Client: My antibody Fv covers a loop and an adjoining helical surface of the 60S ribosomal protein L27 from Nematocida.

The target is: MLFDKETVVILSKGKYAGCKGVIVEEIKKGDKFEYVTIVGLAKAPVPVTENMTDRQKKRRESVKCFVKKMNIRHLMSTKYKMENVFDKMQIVDTTDMSEKVCLVKEAEKLFKAAYANNPAHWVFKKQVV

The starting design is: VH: QVQLQESGPGLVKPSQTLSLTCTVSAYSISRLRQDNWIRQHPGKGLEWIGYINYNGKTNYNPSLKSRVTISRDTSKNQFSLKLSSVTAADTAVYYCARFYLLRDGDSWGQGTTLTVSS VL: DIQMTQSPSSLSASVGDRVTITCRASQNILFYLAWYQQKPGKVPKPLIYSAKDLQSGVPSRFSGSGSGTDFTLTISSLQPEDVATYFCHQQYGNAYTFGAGTKLELK

Computed backbone of the complex, before any changes:
Amino acid sequence: MLFDKETVVILSKGKYAGCKGVIVEEIKKGDKFEYVTIVGLAKAPVPVTENMTDRQKKRRESVKCFVKKMNIRHLMSTKYKMENVFDKMQIVDTTDMSEKVCLVKEAEKLFKAAYANNPAHWVFKKQVV
Amino acid sequence: QVQLQESGPGLVKPSQTLSLTCTVSAYSISRLRQDNWIRQHPGKGLEWIGYINYNGKTNYNPSLKSRVTISRDTSKNQFSLKLSSVTAADTAVYYCARFYLLRDGDSWGQGTTLTVSS
Amino acid sequence: DIQMTQSPSSLSASVGDRVTITCRASQNILFYLAWYQQKPGKVPKPLIYSAKDLQSGVPSRFSGSGSGTDFTLTISSLQPEDVATYFCHQQYGNAYTFGAGTKLELK
């Protein structure tokens, strides 16, 4: 399916339009609206060189994420998958702000680890028109 | 922050079913993560038995899975271990533990000794 | 099953020494590795989660490193209260596994 779990998508609407993300929770059967949950990259990591200072390396390798429930009409699916990265992440719908902050921090840890393991993954590449 | 306490019998006869309960207490309620059972045979290392996840899914040690059931009662903040057809080889200290994997806050119970003896 | 090979099985060191304990996983476990400290007759105490992250209340002389298959627990300056058995624990697979443990003693 186009919006399966682990599919890489591009957001077409909202604050994070143009950002890439990964579907971590599929559309539930029987829901009126076709919503998915996305872990997205607001800031993707950038390659470093050995000549950079520790401070420069830290800034370039930093990751900023978001976690959002979105209607699939605002998403573009891609052929790319990011498998086995978010399966330990507890995607629990919550209004508790402290739990939402924890989810974002977990997502950042997972994306940072995925980058270290495969920095060439398409999700980390800049979009070029 | 999270406190865990095991309860159950100290002595069980061979071929019976061991039943242990872990009671989870906290002043600040948080989402369940993974609630685990671990055992330690006398003078030996740690052996993972299994867990129950936040969504009720279980995973078990393959060497034990035919005899193990882990369940939960969310209304009582409890999760339980049943180990059937016990033998002397099941004599150990049994721990419950909550692991968060991706965040701080892992916690272990005090442990409870189980002896399997005729 | 993912096997965890922990080394050394025992070691002796002096107060102030830098101590290094290693674990190797039989497959890539990313960063899903925890370290626990167990003193005789006591419950295991969490030290490290996610390979590198220190649990609250753990002294800063403890640190973890590694990813993938090779992992290290380091005590930068050994203290007498650090005498214990140390276990690594992989939390990636369908079945979690502990290393066999490393018994740390004072010289």
């Amino acid at each position: 399916m186009l919006f399966d779990k682990e599919t890489v998508v591009i957001l077409s609407k909202g604050k994070y339009a143009g950002c890439k993300g990964v579907i971590v929770e599929e559309i539930k059967k029987g829901d009126k609206f076709e919503y998915v949950t996305i872990v997205g990259l607001a800031k993707a990591p950038v390659p470093v060189t050995e000549n950079m200072t520790d401070r420069q390396k830290k800034r370039r390798e930093s990751v900023k994420c978001f976690v959002k429930k979105m209607n699939i009409r605002h998403l573009m699916s891609t052929k790319y998958k990011m498998e086995n990265v978010f399966d330990k992440m507890q995607i629990v719908d919550t209004t508790d702000m402290s739990e939402k902050v924890c989810l974002v921090k977990e997502a950042e840890k997972l994306f940072k680890a995925a980058y270290a393991n495969n920095p060439a993954h398409w999700v980390f590449k800049k979009q070029v028109v | 922050q999270v406190q865990l306490q095991e309860s159950g019998p100290g002595l069980v006869k061979p071929s019976q079913t061991l039943s242990l309960t872990c009671t989870v207490s906290a002043y600040s309620i948080s989402r369940l993560r993974q609630d685990n059972w671990i055992r330690q045979h006398p003078g030996k290392g740690l052996e993972w038995i299994g867990y129950i996840n936040y969504n009720g899914k279980t995973n078990y040690n393959p060497s034990l899975k035919s005899r193990v059931t882990i369940s939960r009662d969310t209304s009582k903040n409890q999760f339980s271990l049943k180990l059937s057809s016990v033998t002397a080889a099941d004599t150990a200290v049994y721990y419950c533990a909550r692991f968060y994997l991706l965040r701080d806050g892992d916690s272990w119970g005090q442990g409870t000794t189980l002896t399997v003896s005729s | 099953d993912i096997q965890m090979t922990q080394s050394p099985s025992s070691l002796s060191a002096s107060v102030g020494d830098r101590v290094t304990i290693t674990c190797r996983a039989s497959q890539n476990i990313l960063f899903y590795l925890a370290w626990y400290q167990q003193k005789p007759g006591k419950v295991p105490k969490p030290l490290i989660y996610s390979a590198k992250d220190l649990q609250s209340g753990v002294p800063s002389r403890f640190s973890g490193s590694g990813s993938g298959t090779d992992f290290t627990l380091t005590i930068s300056s050994l203290q007498p209260e650090d005498v214990a058995t140390y276990f690594c624990h992989q939390q990636y697979g369908n079945a979690y596994t502990f290393g066999a443990g490393t018994k740390l003693e004072l010289k």

What does that surface offer?

Consultant: The target's loop presents Lys88, Gln90 and Val92, while its helical stretch mixes charged Glu99, Lys105, Glu106 and Lys109 with nonpolar Cys102, Leu103 and Leu110. Numbering runs sequentially along each chain, not by an antibody scheme. All structures and binding changes here come from a computational assessment of predicted interfaces, not from measurement. Each mutant is built on, and compared with, the best design so far, called the baseline.

Client: What does heavy-chain p.Ile29Thr do?

Consultant: Computed binding stays about level. Neither isoleucine nor threonine holds a steady target contact from this CDR-H1 position, so the starting design remains the baseline.

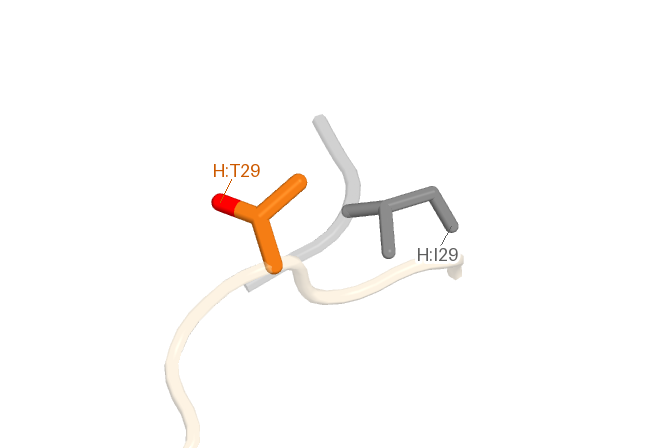
Heavy-chain p.Ile29Thr is shown with the old side chain gray and the new one orange; target residues, blue in close-ups, are too distant to appear here. Dashes in these pictures mark polar contacts in a single prediction; only those that persist from model to model count as bonds in the text.

Client: And heavy-chain p.Tyr54Asn/light-chain p.Tyr96Asp?

Consultant: The predicted effect is neutral, and neither mutation is kept. In CDR-H2, tyrosine rests against target Gln90 and Val92, whereas asparagine only grazes Gln90. In CDR-L3, aspartate gives up a faint contact with target Lys88. Elsewhere, a hydrogen bond to target Lys109 goes, while new contacts with Glu106 and Asn117 may compensate.

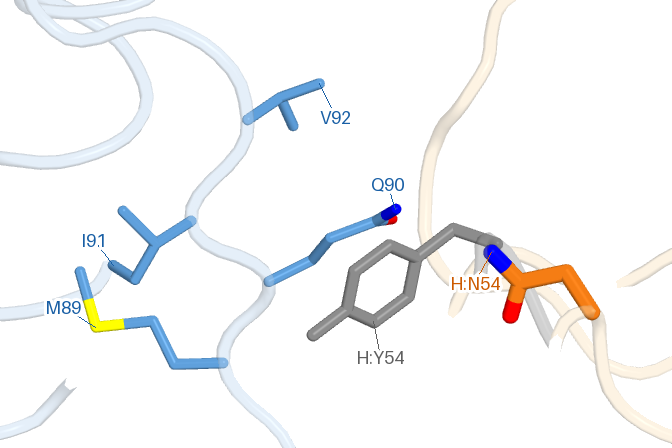
Heavy-chain p.Tyr54Asn appears beside target Gln90 and Val92.

Client: How does light-chain p.Gln91Asp fare?

Consultant: It comes out behind in the prediction. The CDR-L3 glutamine hydrogen-bonds through its backbone to target Lys88, but aspartate makes no lasting contact. Heavy-chain Arg103 also loses its salt bridge to target Glu99, and the contacts gained elsewhere apparently fall short. Glutamine stays.

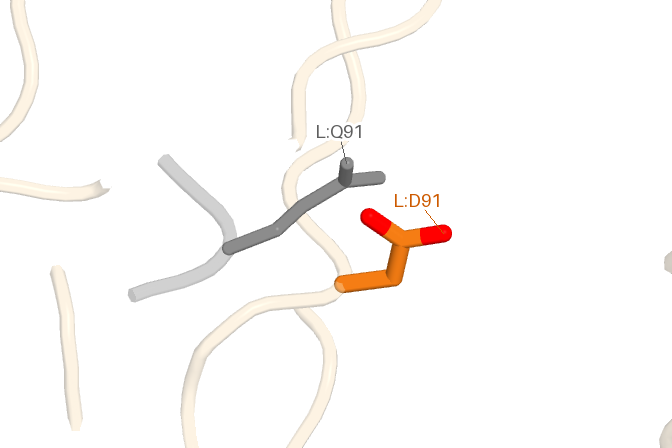
Light-chain p.Gln91Asp is shown with no target residue near enough to draw.

Client: What about light-chain p.Asn28His?

Consultant: Predicted affinity is essentially unchanged, so the baseline stands. Neither residue engages the target steadily from this CDR-L1 site. The backbone hydrogen bond from heavy-chain Leu102 to target Lys109 disappears without evident cost.

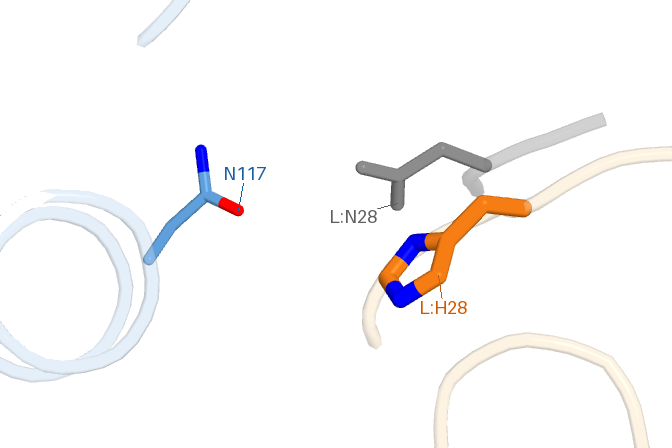
Light-chain p.Asn28His is drawn near target Asn117.

Client: What happens with light-chain p.Ser50Arg?

Consultant: Computed binding goes down sharply. The CDR-L2 serine nestles against target Lys109 and hydrogen-bonds to it. With arginine, the antibody cannot be placed reliably, so its contacts are unknown. A long, positive side chain plausibly crowds and repels that lysine. Serine is retained.

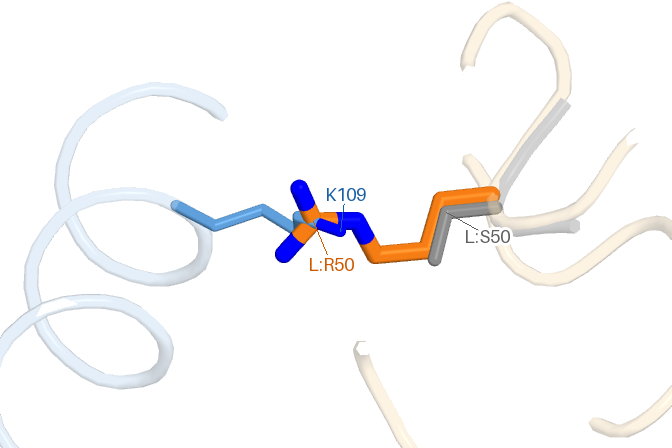
Light-chain p.Ser50Arg is overlaid on the baseline pose beside target Lys109.

Client: And light-chain p.Asp53Thr?

Consultant: That is disfavored by the calculation. The CDR-L2 aspartate forms a salt bridge with target Lys109, which neutral threonine cannot replace. Heavy-chain contacts with target Lys109, Leu110 and Glu99 also lapse as others form. The missing charge pair is a likely cause, and aspartate stays.

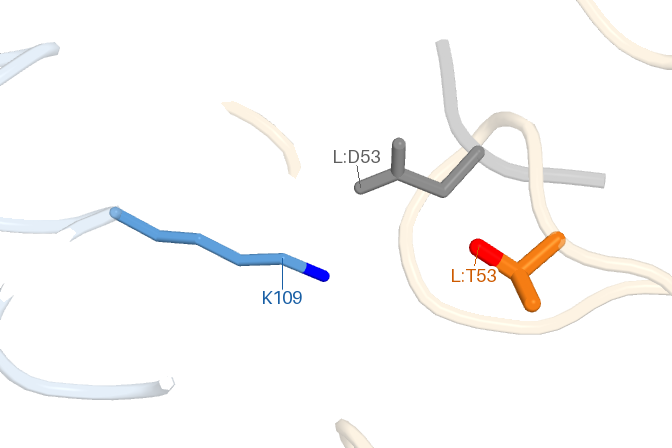
Light-chain p.Asp53Thr is shown with target Lys109.

Client: How about heavy-chain p.Tyr54Ser?

Consultant: It roughly ties with the baseline in the prediction and is not adopted. Serine trades the ring's packing against target Gln90 and Val92 for hydrogen bonds to Gln90. Together with the asparagine mutant, this suggests that the ring is dispensable in this background.

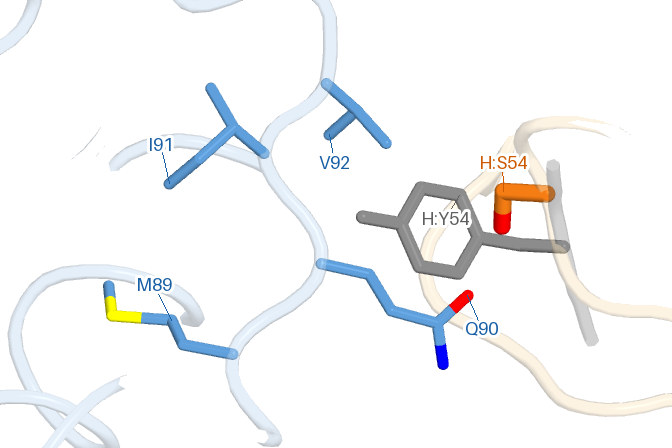
Heavy-chain p.Tyr54Ser appears alongside target Met89 through Val92.

Client: What comes of heavy-chain p.Gln34Leu/light-chain p.Asn94Asp?

Consultant: Predicted affinity is higher, and both mutations enter the baseline. In CDR-L3, aspartate forms a salt bridge with target Lys88, where asparagine has no stable partner. In CDR-H1, glutamine and leucine alike just brush target Gln90.

The antibody also shifts. Heavy-chain Arg31 gains contacts with target Thr94 and Glu99, and light-chain Tyr32 hydrogen-bonds to target Glu106. Meanwhile, heavy-chain Tyr54 leaves target Gln90, and heavy-chain Leu102 releases target Lys109 and Leu110. The salt bridge is an appealing explanation, but neither mutation is tested alone.

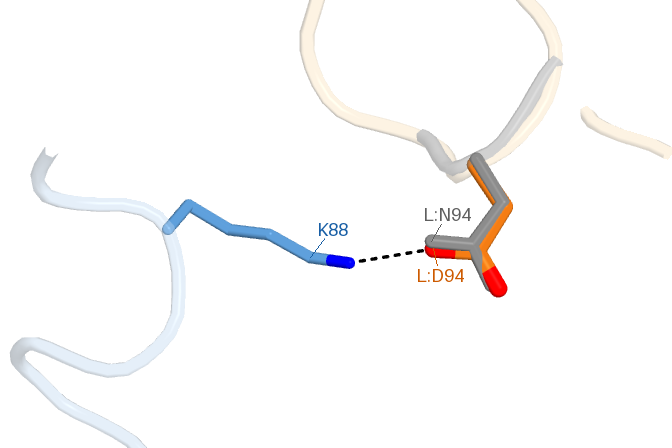
Light-chain p.Asn94Asp is shown with target Lys88, the old binder overlaid on the new pose.

Client: What does heavy-chain p.Arg103Tyr do?

Consultant: Its predicted effect is strongly negative, so arginine stays. Both residues lean on target Cys102 from CDR-H3, and tyrosine even adds a hydrogen bond to its backbone. However, the pose moves, breaking the hydrogen bonds from heavy-chain Ser30 to target Glu99 and from light-chain Tyr32 to target Glu106. Accommodating the rigid ring may cost more than the new contacts return.

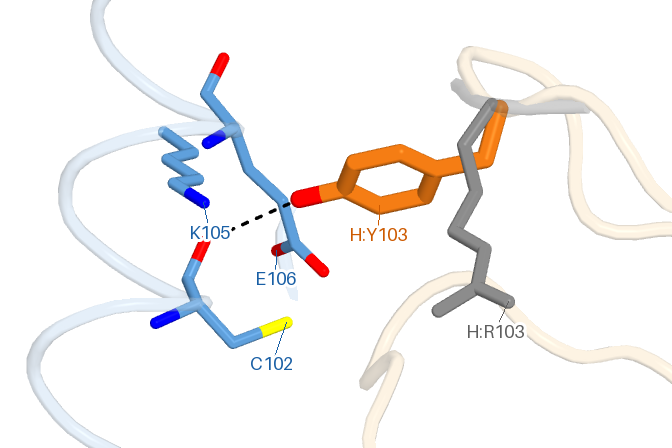
Heavy-chain p.Arg103Tyr is shown with target Cys102, Lys105 and Glu106, the old binder overlaid on the new pose.

Client: And heavy-chain p.Leu101Lys?

Consultant: Computed binding goes up, and lysine is carried forward. The CDR-H3 leucine has no consistent contact, whereas lysine hydrogen-bonds to the backbone of target Lys88. Its length and terminal amine probably suit that backbone oxygen. Heavy-chain Leu32 also gains a backbone hydrogen bond to target Gln90, while losing touch with target Leu103.

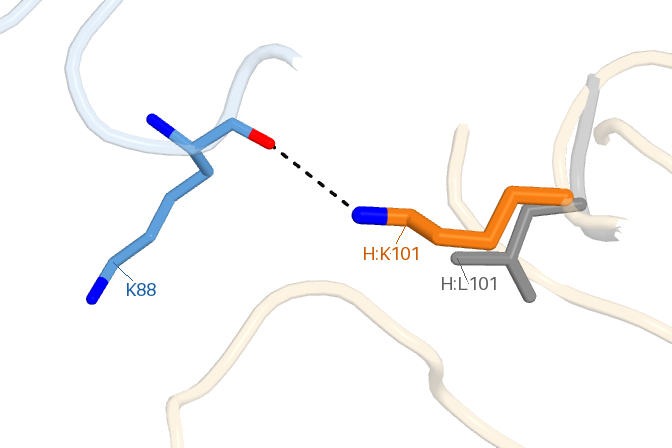
Heavy-chain p.Leu101Lys is drawn beside target Lys88.

Client: What about heavy-chain p.Ile29Phe/p.Lys101Phe?

Consultant: The pair comes out far behind in the prediction and is dropped. Heavy-chain position 29 only skims target Glu99 either way. At heavy-chain 101, phenylalanine lies against target Gln90 but cannot supply lysine's hydrogen bond, and heavy-chain Leu32 loses its hold on that glutamine. This points toward position 101, although the two effects are not separated.

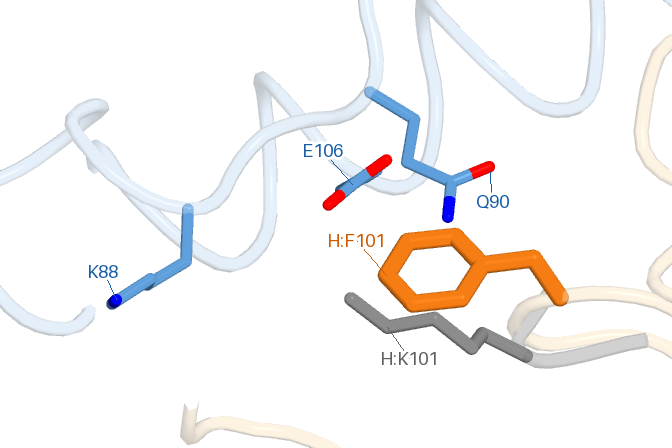
Heavy-chain p.Lys101Phe appears with target Lys88, Gln90 and Glu106.

Client: How does heavy-chain p.Arg31Lys compare?

Consultant: The calculation shows no real preference, so arginine remains. Lysine preserves this CDR-H1 residue's packing against target Val92 and its hydrogen bonds with target Asp93 and Glu99. Packing against target Asp93 and Thr94 is lost, seemingly at little cost.

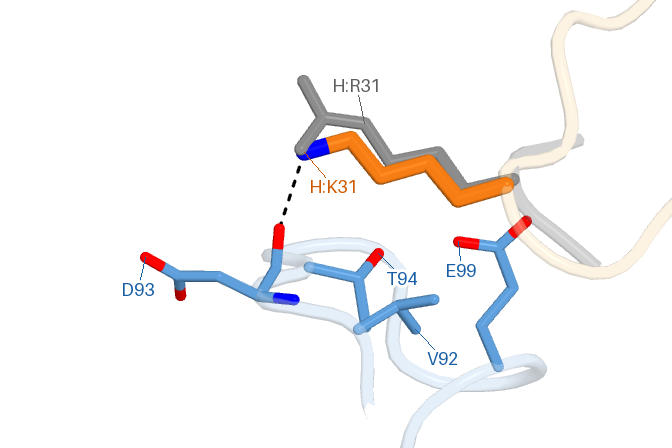
Heavy-chain p.Arg31Lys is shown among target Val92, Asp93, Thr94 and Glu99.

Client: And heavy-chain p.Leu32Met?

Consultant: Predicted affinity is much lower. The CDR-H1 leucine sits among target Gln90, Val92, Glu99 and Cys102, with its backbone hydrogen-bonded to Gln90. Methionine sustains none of this, and neighboring heavy-chain Ser30 and Arg31 lose hydrogen bonds too. Both side chains are hydrophobic, so leucine's branched shape probably matters. It stays.

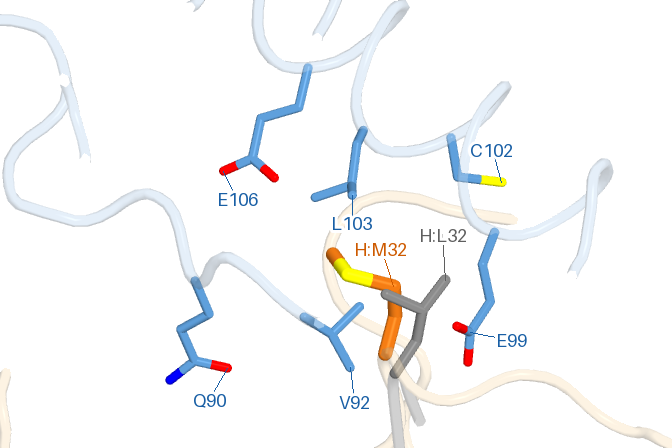
Heavy-chain p.Leu32Met is drawn with target residues including Gln90, Val92, Glu99 and Cys102.

Client: What happens with light-chain p.Tyr92Met?

Consultant: Computed binding goes down, and tyrosine is kept. Either CDR-L3 residue lies against target Lys88, but with methionine the salt bridge from light-chain Asp94 is lost, as is packing between heavy-chain Leu32 and target Gln90. The ring may hold the lysine in place for its acidic partner.

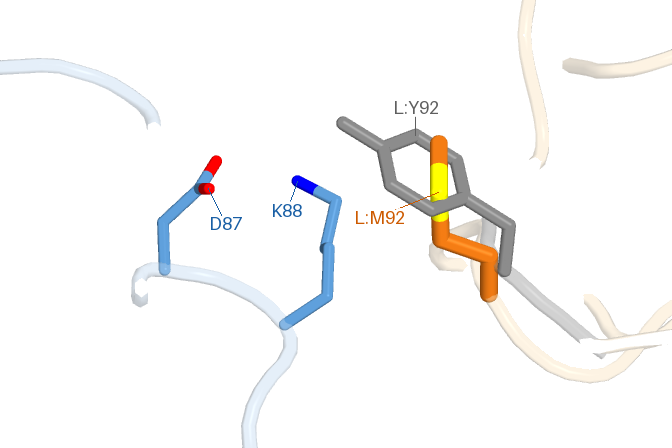
Light-chain p.Tyr92Met appears beside target Asp87 and Lys88.

Client: How about light-chain p.Asp94Glu?

Consultant: Predicted affinity holds steady. Glutamate maintains the salt bridge to target Lys88, suggesting that charge matters more here than exact length. The baseline keeps aspartate.

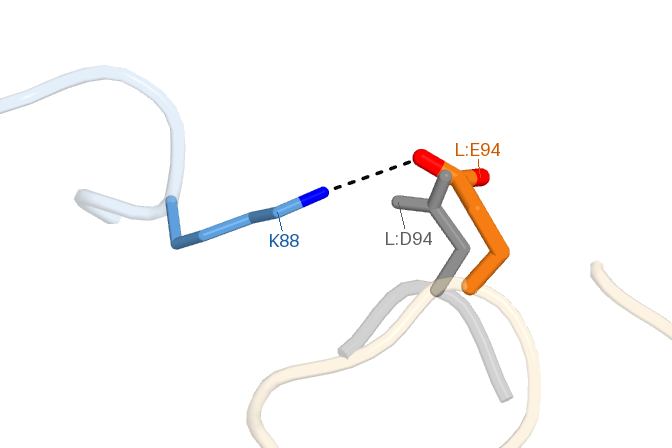
Light-chain p.Asp94Glu is shown with target Lys88.

Client: What comes of heavy-chain p.Leu32Ile/light-chain p.Tyr32Arg?

Consultant: This mutant is heavily disfavored by the calculation, and neither mutation is kept. Isoleucine retains leucine's packing partners and adds target Leu103, but loses the backbone hydrogen bond to target Gln90. In CDR-L1, arginine forms a salt bridge with target Glu106, replacing tyrosine's hydrogen bond there and its packing against Glu106 and Leu110. Heavy-chain Arg31 gains a salt bridge to target Glu99, while heavy-chain Ser30 and Arg103 lose contacts. The added charge pairs apparently cannot offset the disruption, and neither mutation can be blamed alone.

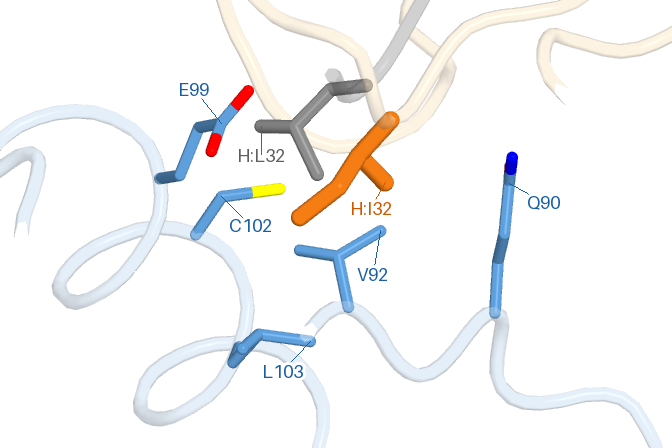
Heavy-chain p.Leu32Ile appears among target Gln90, Val92, Glu99, Cys102 and Leu103.

Client: And heavy-chain p.Leu102Met?

Consultant: It comes out ahead in the prediction and becomes the baseline. The CDR-H3 leucine touches target Cys102 and Glu106, whereas methionine lies along target Lys105 and Glu106. Light-chain Asp53 also gains a salt bridge to target Lys105. Flexible methionine may fit better against the carbon stems of those charged residues.

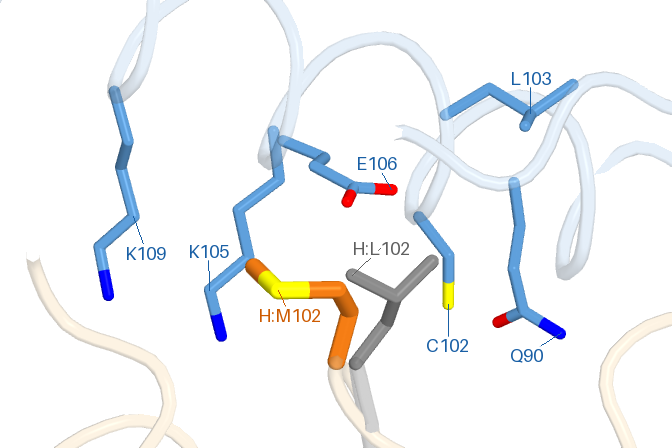
Heavy-chain p.Leu102Met is drawn with target residues including Cys102, Lys105 and Glu106.

Client: Which design is best overall?

Consultant: The one combining heavy-chain p.Gln34Leu/p.Leu101Lys/p.Leu102Met with light-chain p.Asn94Asp. Its predicted affinity is far higher than the starting design's, and its interface is modelled with confidence, though real binding is unknown.

Its sequence is: VH: QVQLQESGPGLVKPSQTLSLTCTVSAYSISRLRLDNWIRQHPGKGLEWIGYINYNGKTNYNPSLKSRVTISRDTSKNQFSLKLSSVTAADTAVYYCARFYKMRDGDSWGQGTTLTVSS VL: DIQMTQSPSSLSASVGDRVTITCRASQNILFYLAWYQQKPGKVPKPLIYSAKDLQSGVPSRFSGSGSGTDFTLTISSLQPEDVATYFCHQQYGDAYTFGAGTKLELK

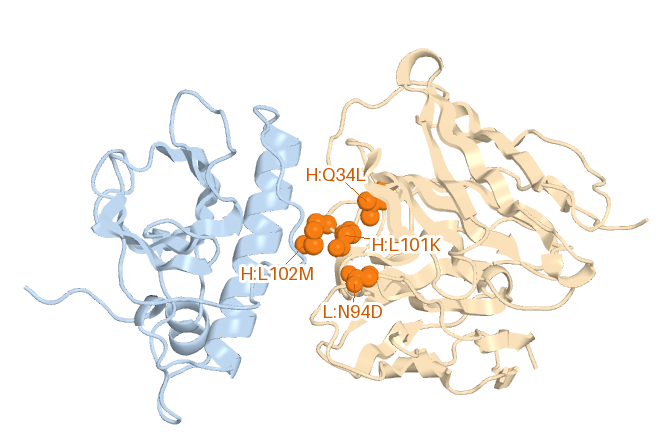
The whole final complex shows the target in pale blue and the binder in pale orange, with side chains that differ from the start as orange spheres.

Client: So what does this target want from a binder?

Consultant: Around target Lys88, the predictions favor an acid at light-chain 94, tyrosine at light-chain 92, and lysine at heavy-chain 101 to reach the target backbone. Between loop and helix, they favor leucine at heavy-chain 32, supported by hydrogen bonds from heavy-chain Ser30 and either arginine or lysine at heavy-chain 31.

Along the helix, they favor heavy-chain Met102 against target Lys105 and Glu106, and heavy-chain Arg103 against target Cys102. Light-chain Phe31 and Tyr32 lay aromatic rings over target Glu106 and Leu110. Small, polar light-chain Ser50 meets target Lys109, while acidic light-chain Asp53 pairs with both helical lysines.

The predictions argue against a bulky positive residue at light-chain 50, removing the charge at light-chain 53, aspartate at light-chain 91, or tyrosine at heavy-chain 103. Even mild hydrophobic swaps depend on the site: methionine is favored at heavy-chain 102, but disfavored at light-chain 92 and strongly so at heavy-chain 32.